# Changing a minibinder against an anti-sigma regulatory factor

The target is the anti-sigma regulatory factor (Ser/Thr protein kinase) from Succinivibrio.

Target sequence: MITVKLPAKIEQLENINEKLRAYMTGELEPLLMKTQLVVEELLANICNYAYDGKSGNAEFSVGVVTFDGEPYIRISFVDGGKPFNPFKEERDPHVKDSVESRPVGGLGIHFVKNMSNHYIYSRLKECNVVDIFIEAKGYSGNK

Starting minibinder sequence: SVVKEIIKEFLKVLISIGLIPEEQEDLVKDFFKDDDNDDEDFLKLLIKIMKDYGYLHSQKRQINILKEYVKR

All structures and binding effects described here are predictions, and none has been measured.

## I17L

Q: What happens when I17, in the binder's first helix, becomes leucine?

A: I17L is predicted to be tolerated. Both isomers rest against target H110, suggesting that this contact accepts either shape, although binder Y55 loses its hydrogen bond to the backbone of target P103. The starting sequence remains the working design.

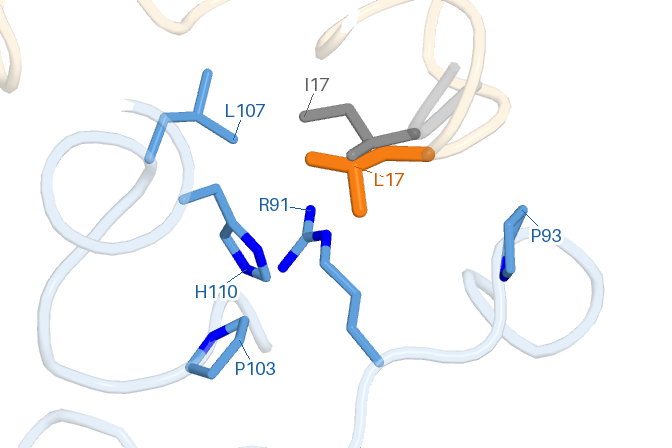
I17L near target H110 and L107, with the old side chain gray, the new one orange and target residues blue. Here and below, any dashes link polar atoms that lie close in one sampled model; the text follows the consensus of the predictions, so the two can differ.

## V3G+I17V+R61H+I65G

Q: How do smaller side chains fare in helices 1 and 4?

A: V3G+I17V+R61H+I65G ranks far lower, with no reliable placement on the target. Previously, binder V3 touched target M33, I17 touched target H110, R61 paired with target E40, and I65 covered target Q36, L37 and E40. Glycines may remove packing and loosen helices, while histidine probably weakens the charge pair.

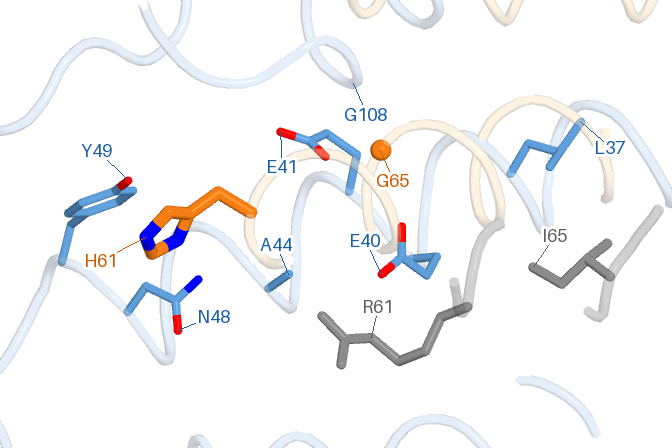
R61H+I65G laid onto the earlier pose, near target L37 and E40.

## F10L

Q: What does leucine do in place of F10 in helix 1?

A: F10L is expected to reduce affinity. Phenylalanine spans target F111 and M115, whereas leucine reaches only F111. The shorter side chain seems to underfill this hydrophobic patch, despite a new contact between binder I17 and target P93.

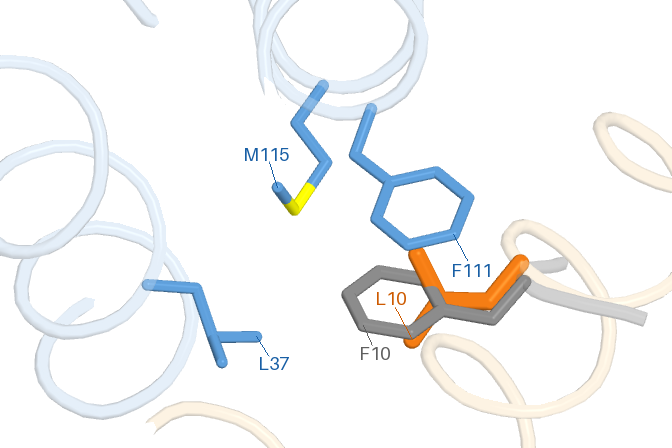
F10L beside target L37, F111 and M115.

## G18T

Q: What follows from putting threonine at binder loop position 18?

A: G18T is disfavored by the calculation. Either residue only grazes target R102, but packing shifts elsewhere. Binder L14 loses target L107 and F111, and binder V2 loses target M33, while binder F10 and I17 gain target L37 and L107, respectively. Glycine may permit a turn that branched threonine distorts.

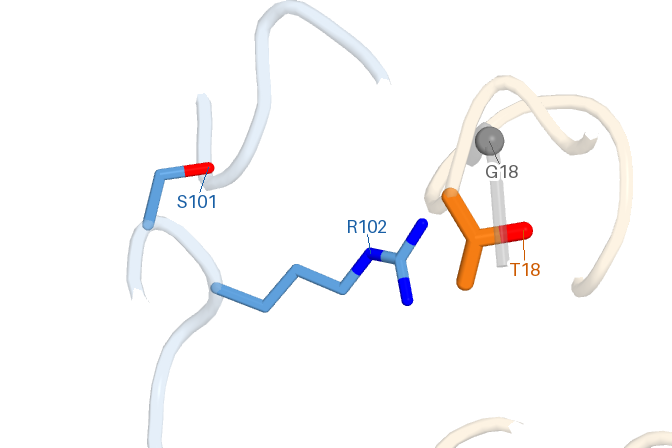
G18T near target S101 and R102.

## F10R

Q: How does arginine compare with phenylalanine at binder position 10?

A: F10R is predicted to be severely damaging, leaving no dependable bound structure. The likely cause is the cost of burying a charge against nonpolar target F111 and M115, where the ring used to sit.

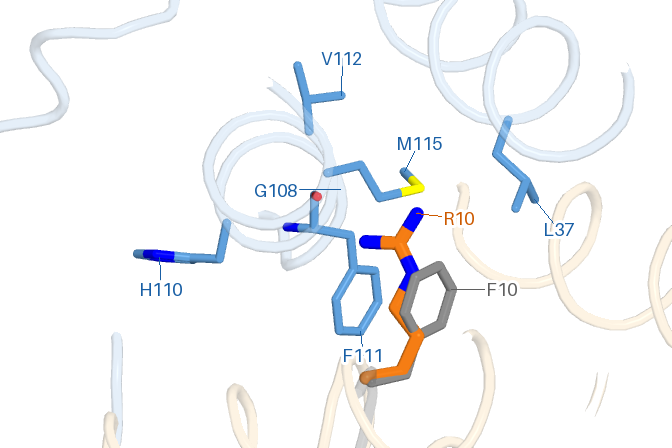
F10R overlaid on the earlier pose, near target F111 and M115.

## L66H

Q: What is the effect of histidine at L66 in binder helix 4?

A: The L66H mutant is predicted to bind much more weakly, and its position on the target is uncertain. Leucine lay against target L37, a greasy partner that probably cannot satisfy histidine's polar ring nitrogens.

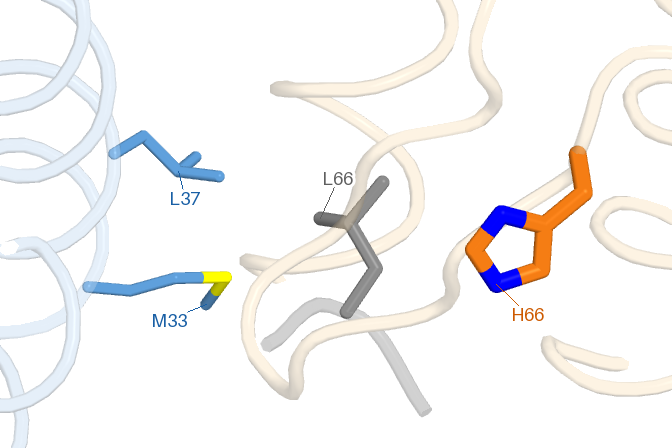
L66H placed on the earlier pose, beside target M33 and L37.

## L14E+I17S+M50I+Q59V

Q: How does a mutant spanning helices 1, 3 and 4 compare?

A: L14E+I17S+M50I+Q59V is strongly disfavored by the calculation, which finds no convincing complex. Together, the original residues covered target L107, H110 and F111. Glutamate at binder position 14 is a plausible culprit because it would face L107 and F111, but no change is isolated.

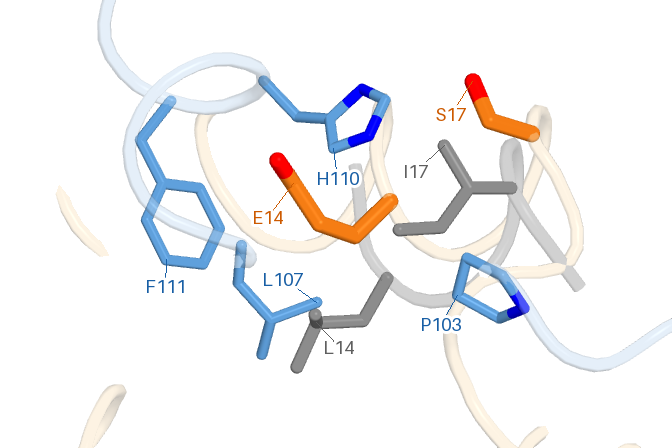
L14E+I17S superimposed on the earlier pose, near target L107, H110 and F111.

## I6T

Q: What happens when I6 in helix 1 becomes the smaller, more polar threonine?

A: I6T is expected to enhance affinity and joins the working design. Isoleucine touched target M33 and K34. Threonine keeps only M33, and binder V2 loses its own contact with that methionine. These losses do not explain the gain.

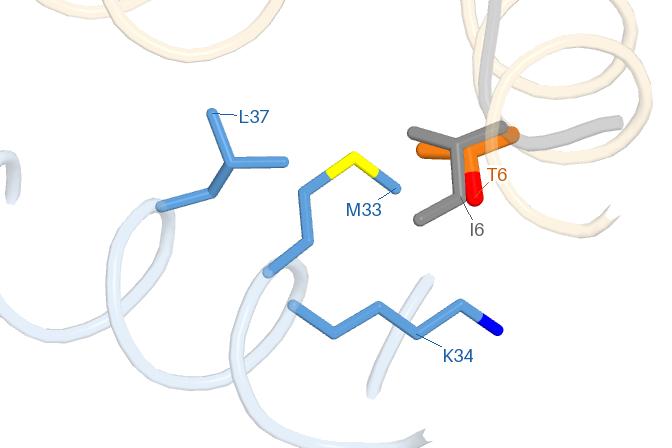
I6T beside target M33, K34 and L37.

## Y53T+R61A+Q62Y+I65M

Q: What comes of changing binder Y53 along with the interface side of helix 4?

A: Y53T+R61A+Q62Y+I65M ranks much lower and lacks a trustworthy pose. Y53 only brushed target R102, so helix 4 is the likelier cause. Alanine cannot keep R61's salt bridge to target E40, and the replacements for Q62 and I65 may fit poorly around target L37.

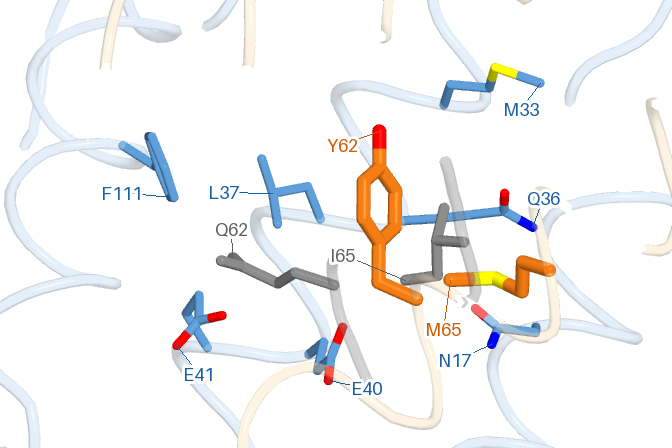
Q62Y+I65M near target Q36, L37 and E40.

## E9D+L14A+Q59I+Y69V

Q: How does the binder respond to shorter side chains across helices 1 and 4?

A: E9D+L14A+Q59I+Y69V is expected to reduce affinity sharply, and no clear binding mode emerges. In the working design, E9 pairs with target K34, L14 meets target F111, Q59 meets target L107, and Y69 hydrogen-bonds to target Q36. Lost reach may loosen several of these together.

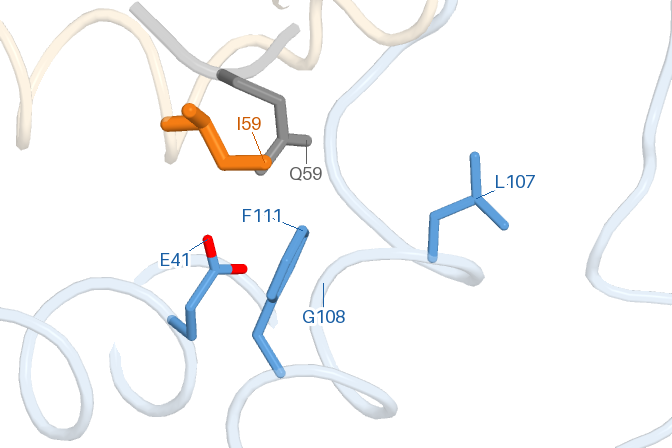
Q59I near target L107, G108 and F111.

## Q62K

Q: What does a positive charge do at position 62 in helix 4?

A: Q62K is predicted to be advantageous and is carried forward. Glutamine touched target L37 and hydrogen-bonded to its backbone. Lysine gives up that bond, lies along target L37, E40 and F111, and forms salt bridges with E40 and E41. Its hydrocarbon stem and charged tip appear well suited to this boundary between nonpolar and acidic surface. Binder R61 also gains target L13, and binder E68 pairs with target R21.

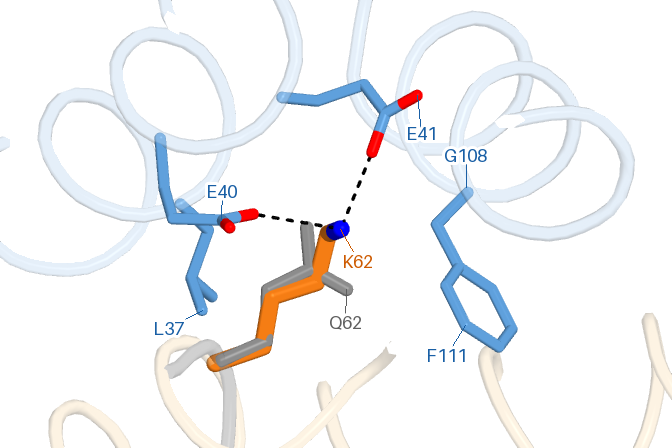
Q62K among target L37, E40, E41 and F111.

## K12S

Q: What happens when serine replaces K12 in helix 1?

A: K12S ranks about level with the working design and is not kept. Neither residue holds a lasting target contact, which may explain the indifference. Elsewhere, binder T6 and E9 engage target K34, while binder R61 and E68 lose their newest contacts.

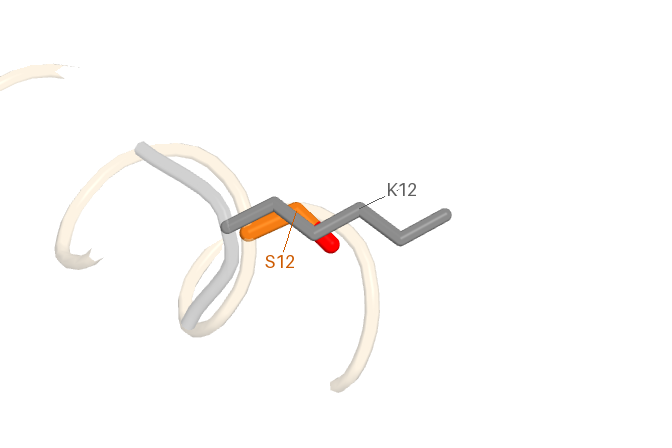
K12S, with no target residue close enough to draw.

## S58E

Q: How does glutamate fare at position 58 in helix 4?

A: S58E is predicted to be neutral, so serine stays. Serine had no consistent partner, whereas glutamate hydrogen-bonds to the backbone of target L107. The cost of stripping water from the charge, or binder R61's lost contact with target L13, may offset that bond.

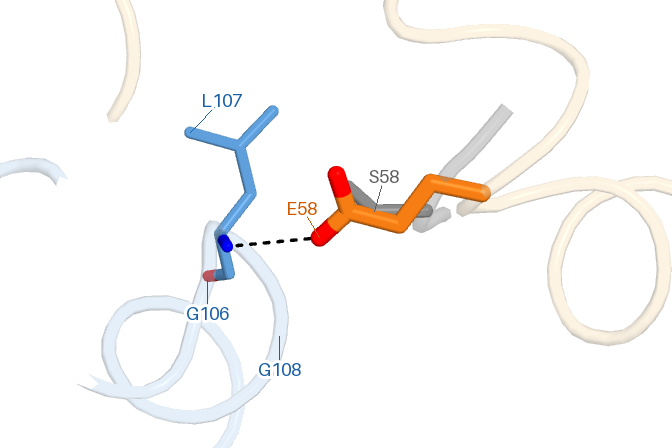
S58E beside target G106, L107 and G108.

## E9Q+F10L+K62E+E68A

Q: What results from altering three binder charges alongside F10L?

A: E9Q+F10L+K62E+E68A is predicted to be highly damaging, and the mutant cannot be placed reliably. Glutamate at position 62 would probably repel target E40 and E41, and alanine cannot replace E68's salt bridge to target R21. F10L was disfavored alone, so the blame may be shared.

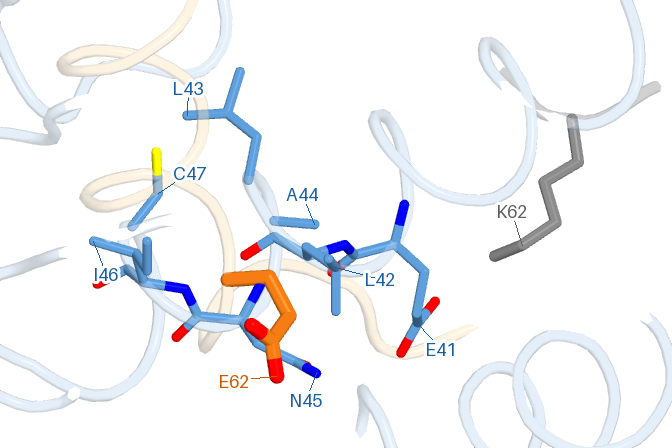
K62E laid onto the earlier pose, near target E41, A44 and N45.

## E9K+R61T+E68R+Y69E

Q: What does redistributing charge along helices 1 and 4 do?

A: E9K+R61T+E68R+Y69E ranks far lower, with its bound geometry unresolved. The changes remove the charges that paired binder R61 with target E40 and binder E68 with target R21, plus the ring covering target M33 and Q36. Any of these losses could contribute.

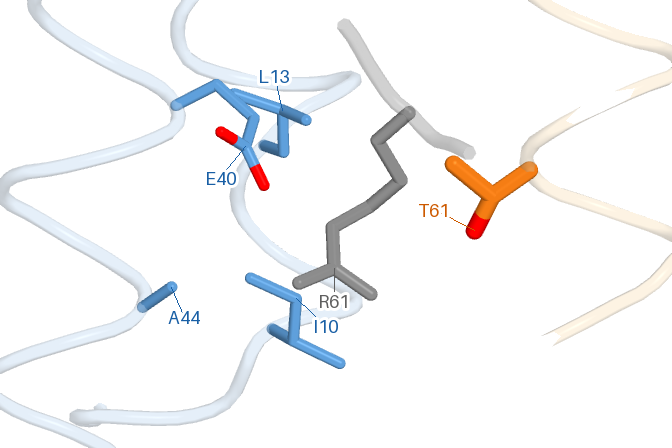
R61T overlaid on the earlier pose, near target I10, L13 and E40.

## L46F

Q: How does an aromatic ring perform at position 46 in helix 3?

A: L46F is predicted to be tolerated but is not adopted. Unlike leucine, phenylalanine reaches target F111. However, binder M50 shifts from target F111 to L107, so the ring seems mostly to redistribute existing packing.

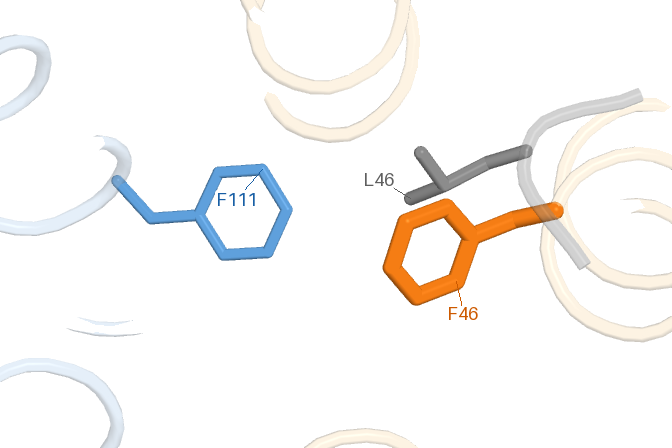
L46F beside target F111.

## F10M+I17L+D26K+K71N

Q: What happens when hydrophobic swaps in helix 1 accompany polar swaps in helices 2 and 4?

A: The F10M+I17L+D26K+K71N mutant is predicted to bind more tightly and becomes the working design. Methionine retains target F111 and M115, suggesting that reach matters more than aromaticity here. Binder L17 keeps target H110, and positions 26 and 71 have no stable target partners before or after. Binder E9 gains a salt bridge to target K34 and binder L66 gains target M33, although binder E68 now lies near the like-charged target E14. No single change can be credited.

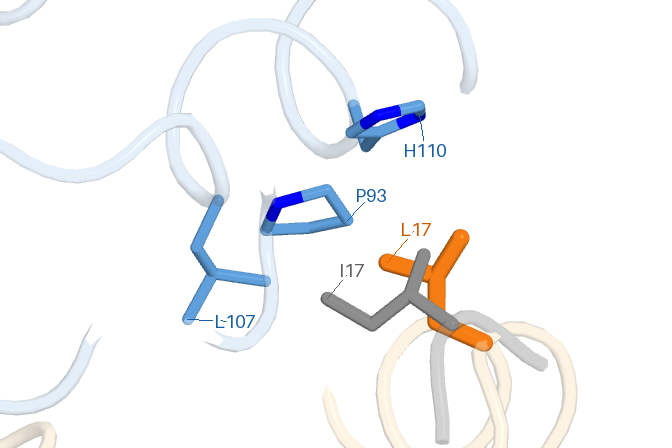
I17L near target P93, L107 and H110.

## G18A+Y55L+R61S+E68Y

Q: How does a loop alanine combined with changes in helix 4 compare?

A: G18A+Y55L+R61S+E68Y is expected to reduce affinity greatly. Binder L55 still touches target L107, but A18 and Y68 find no steady partner, and the salt bridge to target R21 disappears. Binder S61 offers only a hydrogen bond to target E40, where arginine supplied a salt bridge and packing against target I10 and L13. The lost charge pairs probably contribute, as may binder L14's separation from target F111.

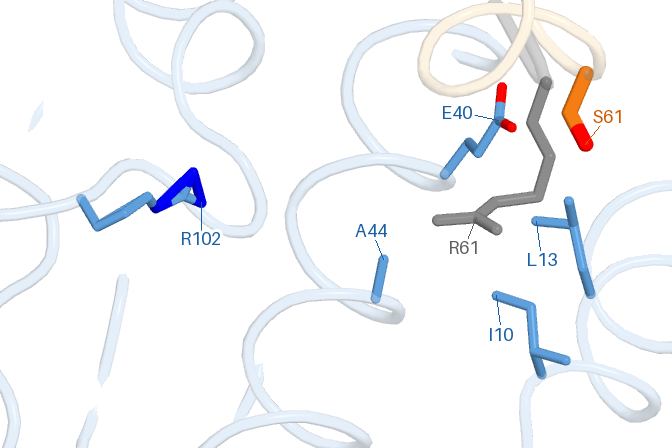
R61S near target I10, L13 and E40.

## V13A+Y53W+S58K+Y69F

Q: What follows from changing binder V13 and S58 while swapping two tyrosines for other aromatics?

A: V13A+Y53W+S58K+Y69F is heavily disfavored by the calculation. Binder A13 keeps target F111 but loses H110 and N114. Binder F69 preserves tyrosine's packing without its hydrogen bond to target Q36. Binder K58 gains target V104 and W53 skims target V99, apparently too little to compensate, though the individual effects cannot be separated.

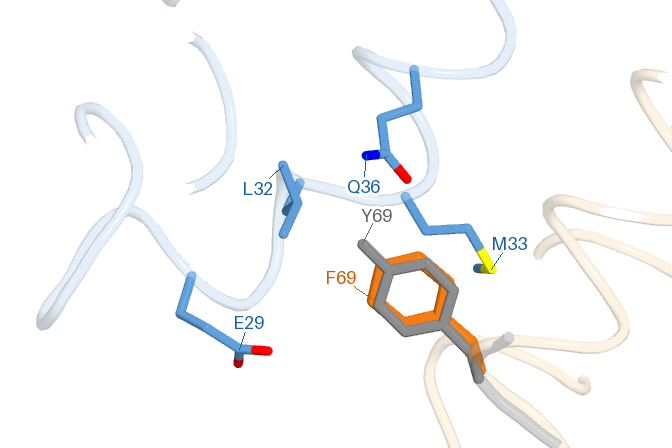
Y69F beside target L32, M33 and Q36.

## I6T+F10M+I17L+D26K+Q62K+K71N

The best design carries these changes and ranks far higher than the start, with a confidently predicted interface.

Final sequence: SVVKETIKEMLKVLISLGLIPEEQEKLVKDFFKDDDNDDEDFLKLLIKIMKDYGYLHSQKRKINILKEYVNR

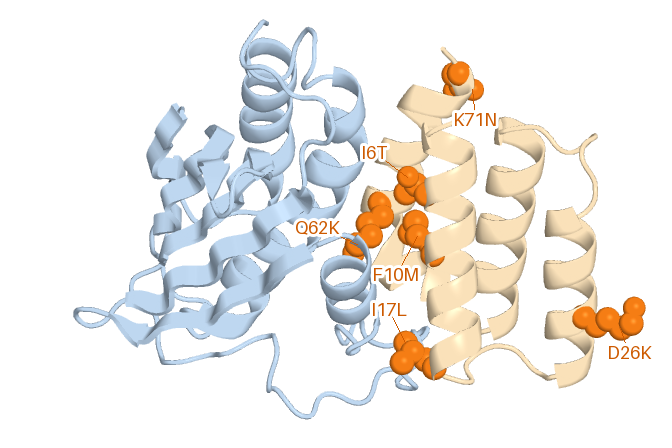
The final complex, with the target pale blue, the binder pale orange and side chains that differ from the start as orange spheres.

The predictions favor hydrophobic coverage of target L107, H110, F111 and M115, supplied largely by binder M10, V13, L14 and L17, with help from M50 and Y55. Position 10 appears to need the reach of methionine or phenylalanine, while position 17 accepts leucine or isoleucine. Threonine is preferred to isoleucine at position 6, beside target M33.

In helix 4, they favor long positive side chains at 61 and 62 facing the acidic patch of target E40 and E41, nonpolar residues at 65 and 66 against target L37, and tyrosine at 69 beside target Q36. The evidence for positions 13, 14, 50, 55, 61, 65 and 69 rests on contacts and combined changes only.

They disfavor arginine or leucine at binder position 10, histidine at 66, threonine in place of loop G18, and combinations that strip packing or remove the positive charges facing the target's glutamates.